# A minibinder interface on leucyl/phenylalanyl-tRNA–protein transferase

A tryptophan, set among leucine and phenylalanine side chains on a helix, marks this site on the leucyl/phenylalanyl-tRNA–protein transferase of Vibrio ishigakensis. The site also includes a strand edge and several loops. All structures and outcomes here come from computation rather than measurement.

Target sequence: MASSWFSAGEPILWWSPAPRAVFDPKTFKPAKSLVKFQRKHRYKVSINQATERIIRLCASSRPESETWITQEMQDAYVALANQGRCHSVEVWQEDELIGGLYGVEVGAVFCGESMVSLKTNASKIALWFFAYTL

Starting 76-residue minibinder: ESEQIKRIRKSLINIILEVDQNAEPVFYGAEVDGDFFSMAFDVRLKESGRRYDLIVMGKEDENGEADIQRFTVIRQ

Here is the predicted structure of the unmutated complex.
């Protein structure tokens, strides 16, 4: 009856290995200025490394009157992330989290629930790397 | 359609193309409520012919640019 700690779990493969392996550079082409910017400013991108931090950062980075996400909603997304059902793209500069996005995928639908940019182009670079999973 | 919708649509198309120059977004509709918007695009990828629906929600900022807050992608 009880599952092993990972036997019922599903790896988060829909956005990393298979779709990324299909998208080679000549079929996906961000603007050259964005590519040059990323190389010059040495932004690093990760996936699912700091999902709770991204969720919290998105909520705190906007004025209270403009935020869509209550504390209860944040906690729900964190719970989904702990179940492997909420995914994030993180953007870093020199080990500082400077932006990203998070969302939930169900079947063929991905819902990008929120995004944040603390430094120039951070959210666009997150969208760029997310687009590899399409 | 309103001038507000035109400004937001232009801003969103520029963002879509900045992220992927091979994208061909086709606008399908919008709803606006004050500064908040929801806009729908059918996006075709030129190289592969793959298509997805894109719904973008957010707020128009003081410069008339789209500040994206949420989005939905539906693979076709």

Every replacement is made in the binder. Each mutant is built from and compared with the reference, the best design so far, which is initially the starting sequence.

## The fourth strand and the hydrophobic pocket

Phe71→Asp/Val73→Arg alters the binder's fourth strand, which pairs with the target's strand edge. Phe71 sits among target Leu101, Phe110, Gly112, Met115, Leu127 and Phe130, while Val73 meets target Phe130 and Leu134. The mutant is predicted to diminish binding sharply, and no reliable complex emerges. Charges probably suit this nonpolar surface poorly, though the two effects cannot be separated.

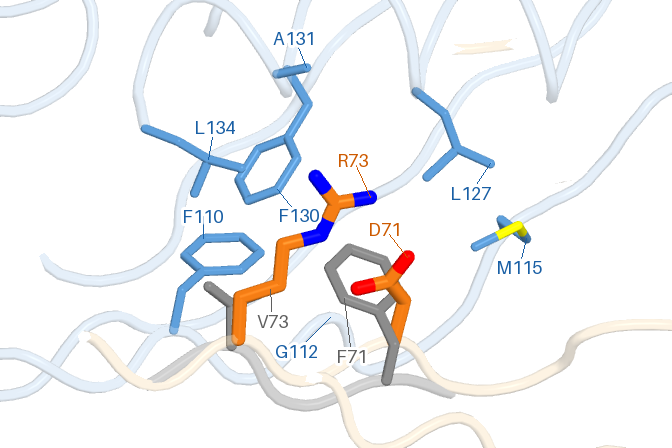
Phe71→Asp/Val73→Arg is overlaid on the reference pose, with old side chains gray, new ones orange and target residues, including Phe110, Phe130 and Leu134, blue. These views use one predicted model apiece and draw its polar contacts as dashes; some don't hold up in repeat predictions, and the text doesn't count them.

Phe71→Ser changes only the residue in that pocket. It is predicted to be severely damaging, leaving the binder's placement uncertain. A small polar side chain presumably cannot replace the ring's buried surface.

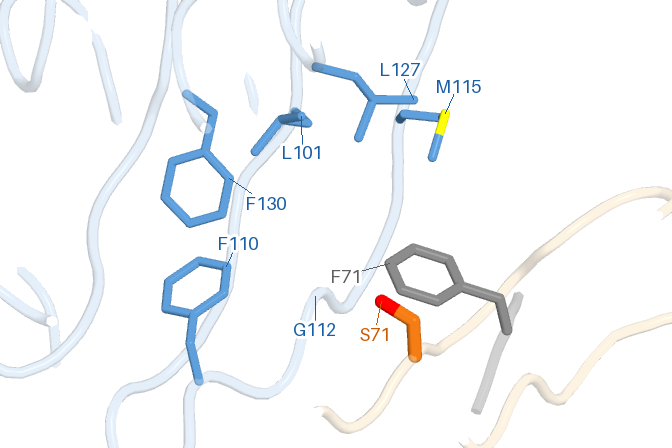
Phe71→Ser is shown among target Leu101, Phe110, Met115, Leu127 and Phe130.

## The interface rim and the strand edge

Phe36→Tyr adds a hydroxyl to a second-strand residue with no consistent target contact. The replacement is predicted to be tolerated, without improving on the reference. Tyr36 only grazes target Ser65 and Glu66, and a new hydrogen bond from binder Asn22 to the target Thr27 backbone apparently adds little.

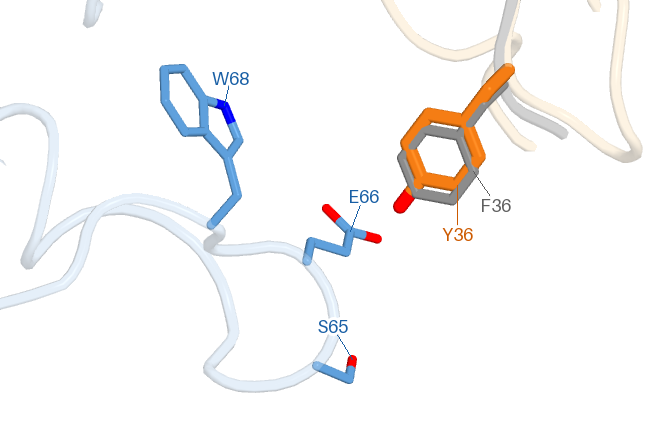
Phe36→Tyr appears with target Ser65, Glu66 and Trp68.

Glu47→Ile/Val73→Ala changes a loop residue lacking a stable partner and shortens the valine against target Phe130 and Leu134. Predicted binding is essentially unchanged. Ile47 meets target Tyr132, while Ala73 keeps its backbone hydrogen bond to target Phe110 but loses its packing, and binder Phe71 loses some too. Gains and losses may offset each other.

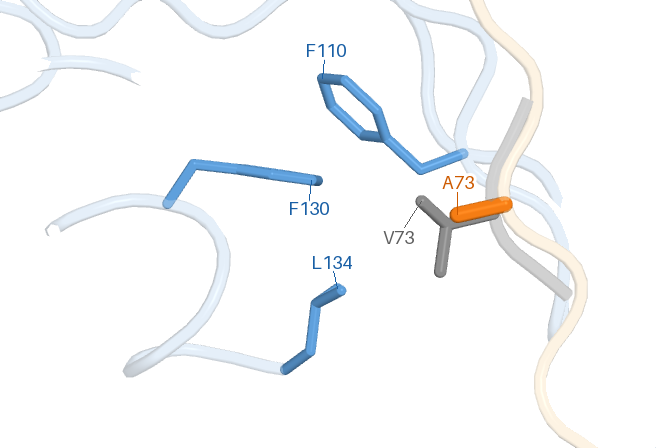
Val73→Ala is shown beside target Phe110, Phe130 and Leu134.

Asn22→Gly removes a loop side chain that brushes target Thr27 and Lys29. The effect is predicted to be neutral. Glycine still skims Lys29, suggesting that the amide contributes little here.

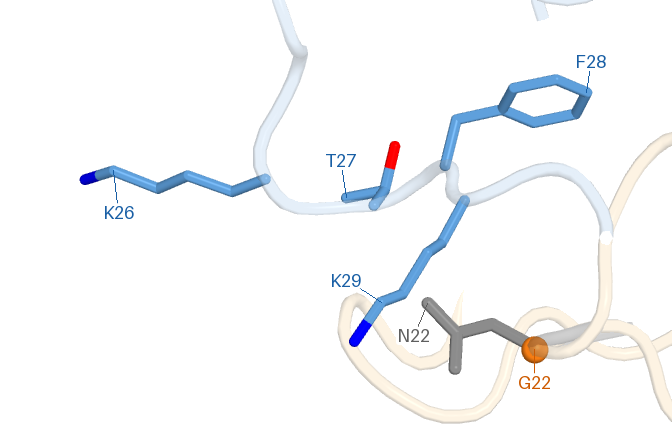
Asn22→Gly appears with target residues Lys26 through Lys29.

In Gln21→Glu/Arg50→Ile, the original loop glutamine lies against target Pro30 and Ala31 and hydrogen-bonds to Lys29, while the third-strand arginine just reaches target Leu134. The pair is predicted to be tolerated. Ile50 has no lasting contact, but Glu21 preserves the glutamine's, plausibly because that hydrogen bond uses only backbone atoms.

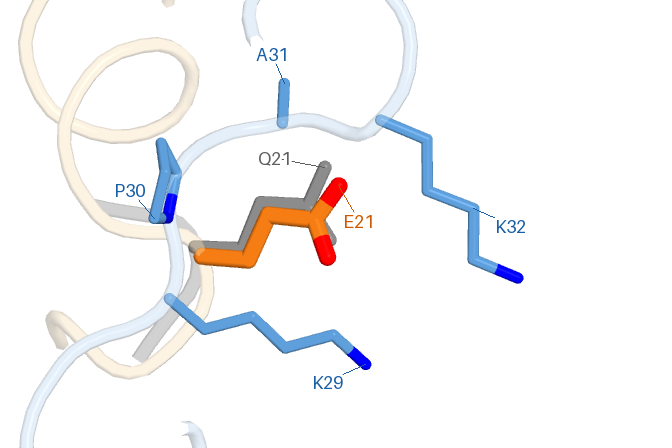
Gln21→Glu is shown with target Lys29, Pro30, Ala31 and Lys32.

Ile74→Pro replaces a fourth-strand residue resting on target Val109. It is predicted to diminish binding, and yields no dependable pose. Proline lacks an amide hydrogen and restricts the backbone, so it may distort the pairing strand.

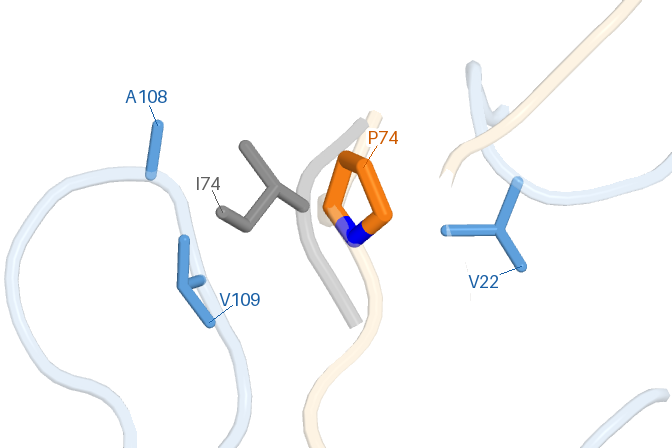
Ile74→Pro appears near target Val22, Ala108 and Val109.

## The first helix and its adjoining loop

Val19→Ile/Asp20→Asn changes a helix residue touching target Leu127 and Trp128, and a loop residue in faint contact with target Lys29 and Pro30. The mutant is predicted to boost binding greatly and becomes the reference. Ile19 keeps both partners, Asn20 lies against target Phe28 and hydrogen-bonds to the Lys29 backbone, and binder Glu18 gains packing against target Ala31. Fuller nonpolar packing and a new hydrogen-bond donor may both help.

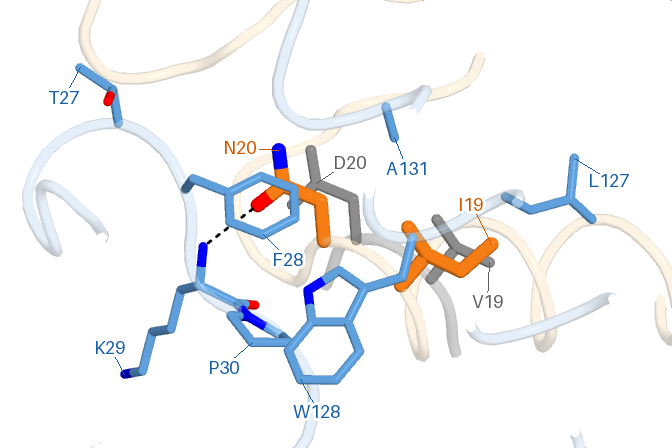
Val19→Ile/Asp20→Asn is shown with target Phe28, Lys29, Leu127 and Trp128.

Ile19→Val/Glu47→Arg restores valine against target Leu127 and Trp128 and reverses the charge of Glu47, which now touches target Lys26 and Thr27. This combination is predicted to be damaging. Val19 retains its partners, whereas Arg47 keeps only Lys26. The lost carbon, the positive charge beside lysine, or both could be responsible.

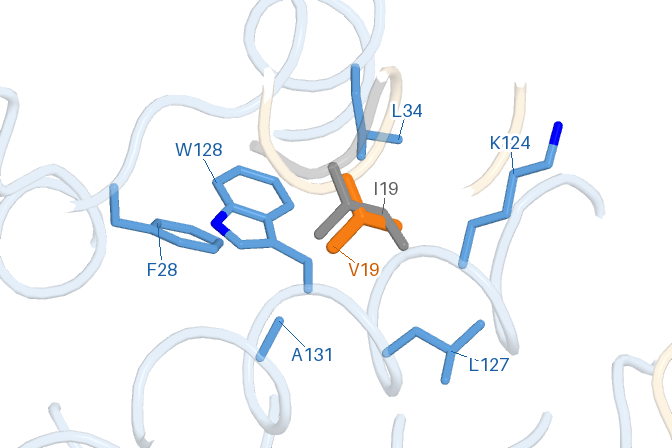
Ile19→Val appears among target Phe28, Leu34, Leu127 and Trp128.

Lys6→Arg/Asn22→Asp involves a helix residue without regular target contact and the asparagine that skirts target Pro25 through Lys29. Predicted binding stays about level. Arg6 finds no partner and Asp22 remains peripheral, which may explain the indifference, although binder Gln21 loses its packing against target Pro30.

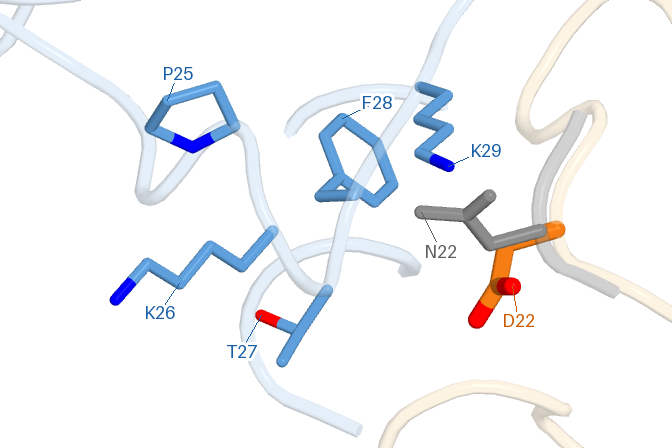
Asn22→Asp is shown along target residues Pro25 through Lys29.

## Along the fourth strand

Gly64→Leu adds a side chain early in the fourth strand, where glycine has no persistent target contact. The replacement is predicted to be advantageous and joins Ile19 and Asn20 in the reference. Leu64 also lacks a partner, and binder Arg75 loses its hydrogen bond to the target Thr133 backbone, so the contacts do not explain the gain.

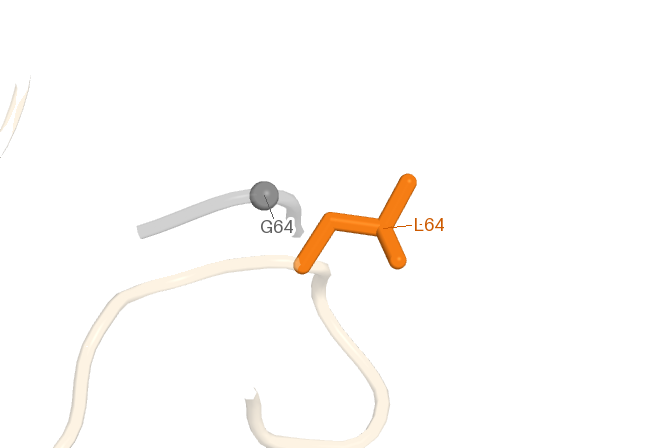
Gly64→Leu is shown with no target residue near enough to draw.

Glu47→Asp/Phe71→Ala shortens the loop residue against target Lys26 and Thr27 and removes the ring from the hydrophobic pocket. Binding is predicted to diminish steeply, with no trustworthy arrangement of the complex. Given the serine result, an emptied pocket is the likeliest cause, though Asp47 may contribute.

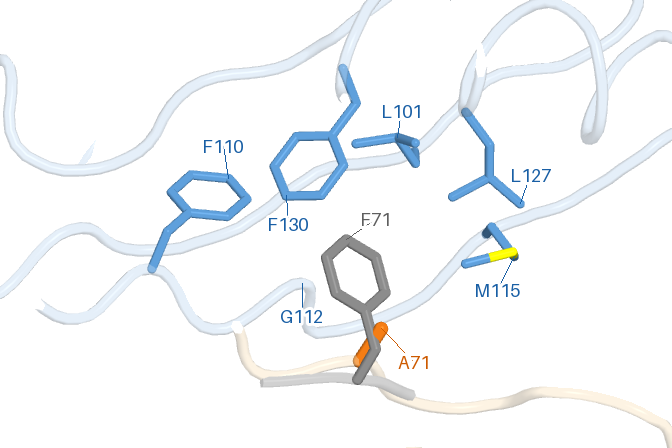
Phe71→Ala appears among target Leu101, Phe110, Met115, Leu127 and Phe130.

Gln69→Arg replaces a neutral strand residue lying against target Arg62. It is predicted to be damaging. Arg69 forms a salt bridge with target Glu66 but stays close to Arg62, where repulsion probably outweighs that gain.

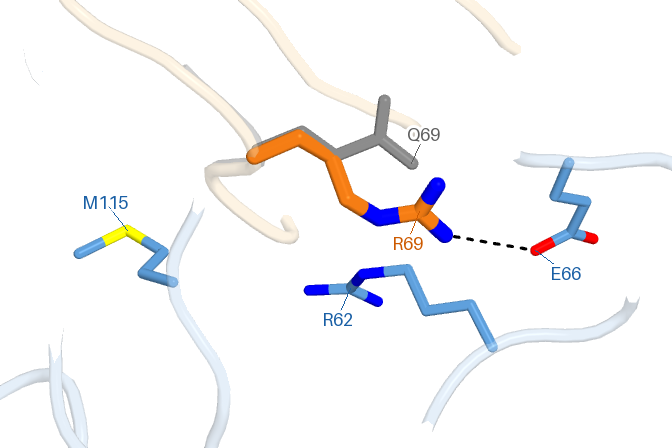
Gln69→Arg is shown with target Arg62, Glu66 and Met115.

Val73→Tyr enlarges a side chain that, in this reference, touches target Trp5 and Phe130. The mutant is predicted to diminish binding. Tyr73 keeps the backbone pairing and Phe130 contact but trades Trp5 for target Leu134, while binder Asn22 and Arg75 lose hydrogen bonds to target Lys26 and Ser4, respectively. The bulky ring may shift the binder's seating.

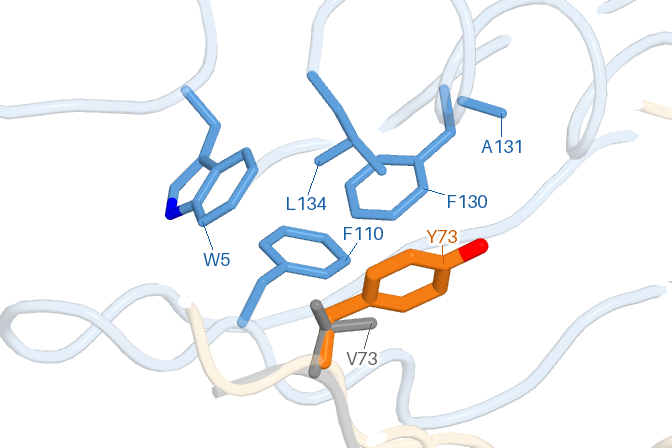
Val73→Tyr appears beside target Trp5, Phe110, Phe130 and Leu134.

Gln69→Arg/Val73→Tyr combines the replacements facing target Arg62 and target Trp5 and Phe130. Together they are predicted to be damaging. Arg69 bridges to target Glu66 and adds a backbone hydrogen bond with Met115, yet still adjoins Arg62, and Tyr73 exchanges both aromatic partners for Leu134. The added bonds apparently fail to compensate.

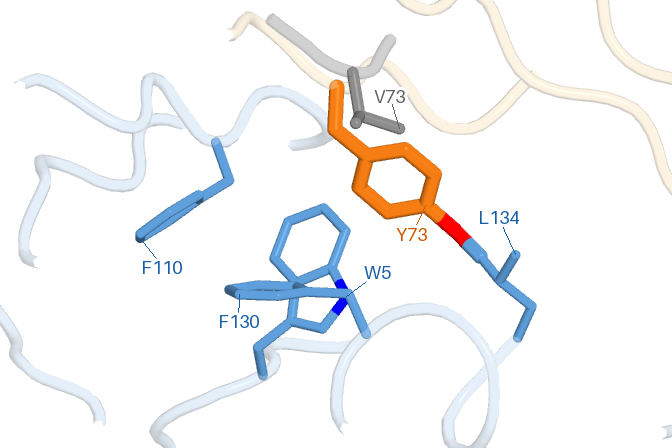
Val73→Tyr from this pair is shown with target Trp5, Phe110, Phe130 and Leu134.

## The target's last helix and chain ends

Arg50→Glu reverses the charge of a residue that now hydrogen-bonds to the backbone of target Leu134. It is predicted to be highly damaging. Glu50 cannot donate that bond and scarcely reaches Leu134. Losing the bond may explain the contrast with isoleucine, which is tolerated in a paired replacement in the starting design, where the bond is absent.

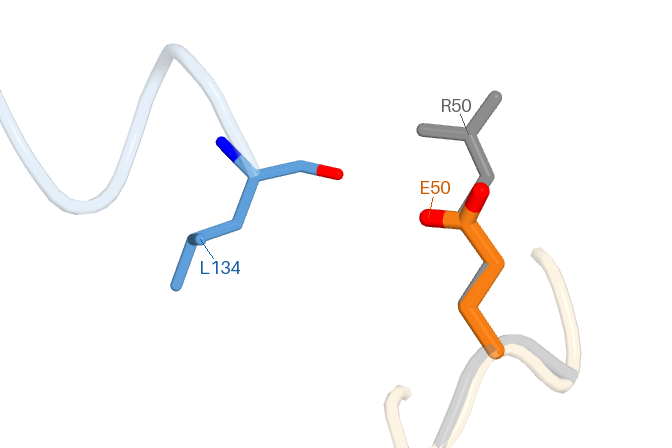
Arg50→Glu appears next to target Leu134.

Val73→Tyr/Arg75→Lys changes the valine against target Trp5 and Phe130, plus a fourth-strand arginine that touches Trp5 and hydrogen-bonds to the target Ser4 and Ala108 backbones. The pair is predicted to diminish binding. Tyr73 keeps the valine's partners and adds Leu134, while Lys75 loses only the Ser4 bond. That loss, shared with the earlier tyrosine mutants, may matter more than Trp5 contact.

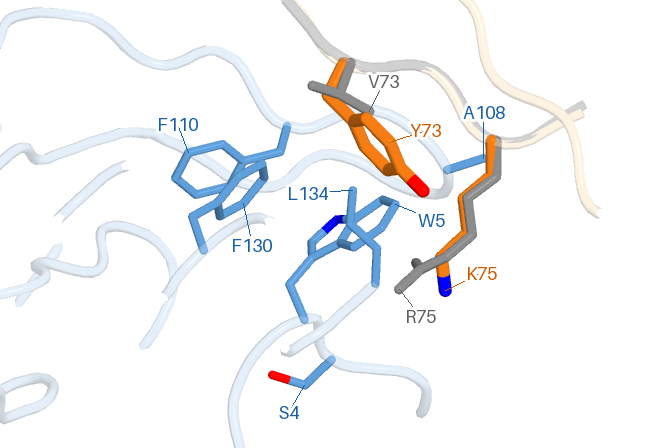
Val73→Tyr/Arg75→Lys is shown with target Ser4, Trp5, Ala108 and Phe130.

Ile19→Thr puts a smaller, hydroxyl-bearing residue at the helix position facing target Leu127 and Trp128. It is predicted to diminish binding greatly. Thr19 retains only Trp128, and binder Glu18, Val73 and Arg75 also lose contacts, although Leu45 gains one with target Phe28. This patch seems to favor a fully nonpolar side chain.

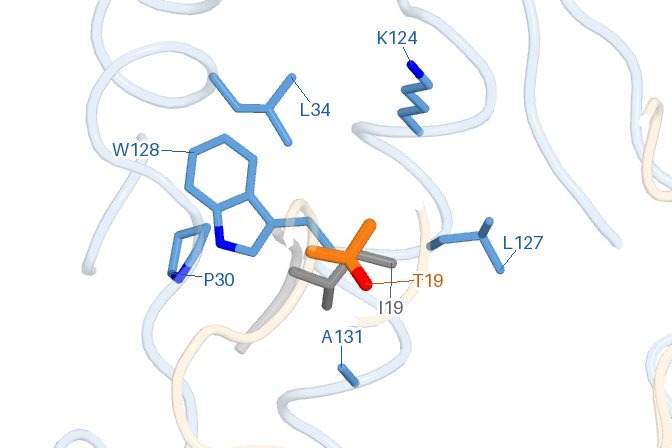
Ile19→Thr appears among target Leu34, Lys124, Leu127 and Trp128.

Arg50→Glu/Val73→Tyr replaces both the arginine bonded to target Leu134 and the valine touching target Trp5 and Phe130. The mutant is predicted to be damaging, though less so than Arg50→Glu alone. Glu50 has no stable contact, Tyr73 lies against target Phe110, Phe130 and Leu134, and the Ser4 bond again disappears. The contacts do not clearly explain the milder penalty.

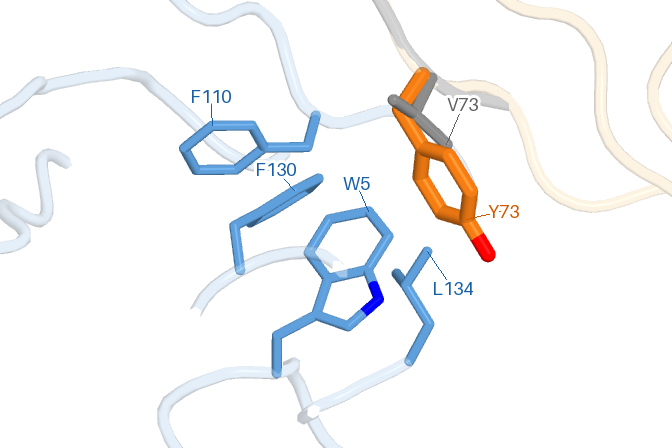
Val73→Tyr from this mutant appears with target Trp5, Phe110, Phe130 and Leu134.

## The whole interface

The best design carries Val19→Ile/Asp20→Asn/Gly64→Leu. Its interface is modelled with confidence, and the replacements together are predicted to boost binding greatly over the start.

Final sequence: ESEQIKRIRKSLINIILEINQNAEPVFYGAEVDGDFFSMAFDVRLKESGRRYDLIVMGKEDENLEADIQRFTVIRQ

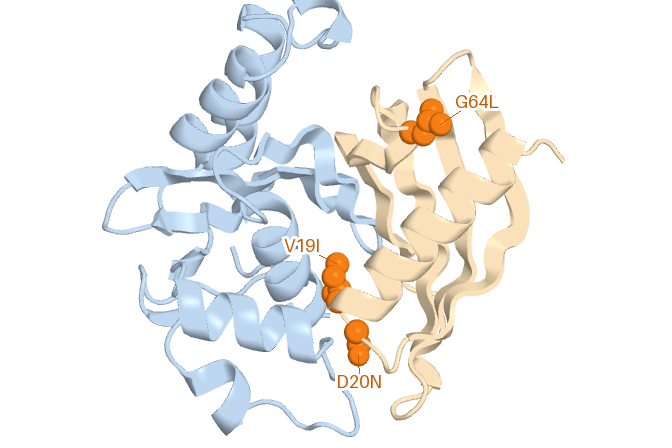
The final complex shows the target in pale blue and the binder in pale orange, with side chains that differ from the start as orange spheres.

The predictions favor a binder strand paired with the backbone of target Ala108, Phe110 and Gly112, with phenylalanine at binder position 71 filling the hydrophobic pocket. They also favor a branched nonpolar residue at 19 against target Leu127 and Trp128, best as isoleucine accompanied by Asn20. Around these, the preferred binder has a compact side chain at 73, neutral glutamine at 69, and arginines at 50 and probably 75 to reach the target backbone. Leu64 helps for reasons the contacts leave open, while positions 6, 21, 22 and 36 accept the replacements tried.

The predictions disfavor small or polar residues at 71, threonine at 19, proline at 74, tyrosine at 73, glutamate at 50, and a positive charge at 69 beside target Arg62.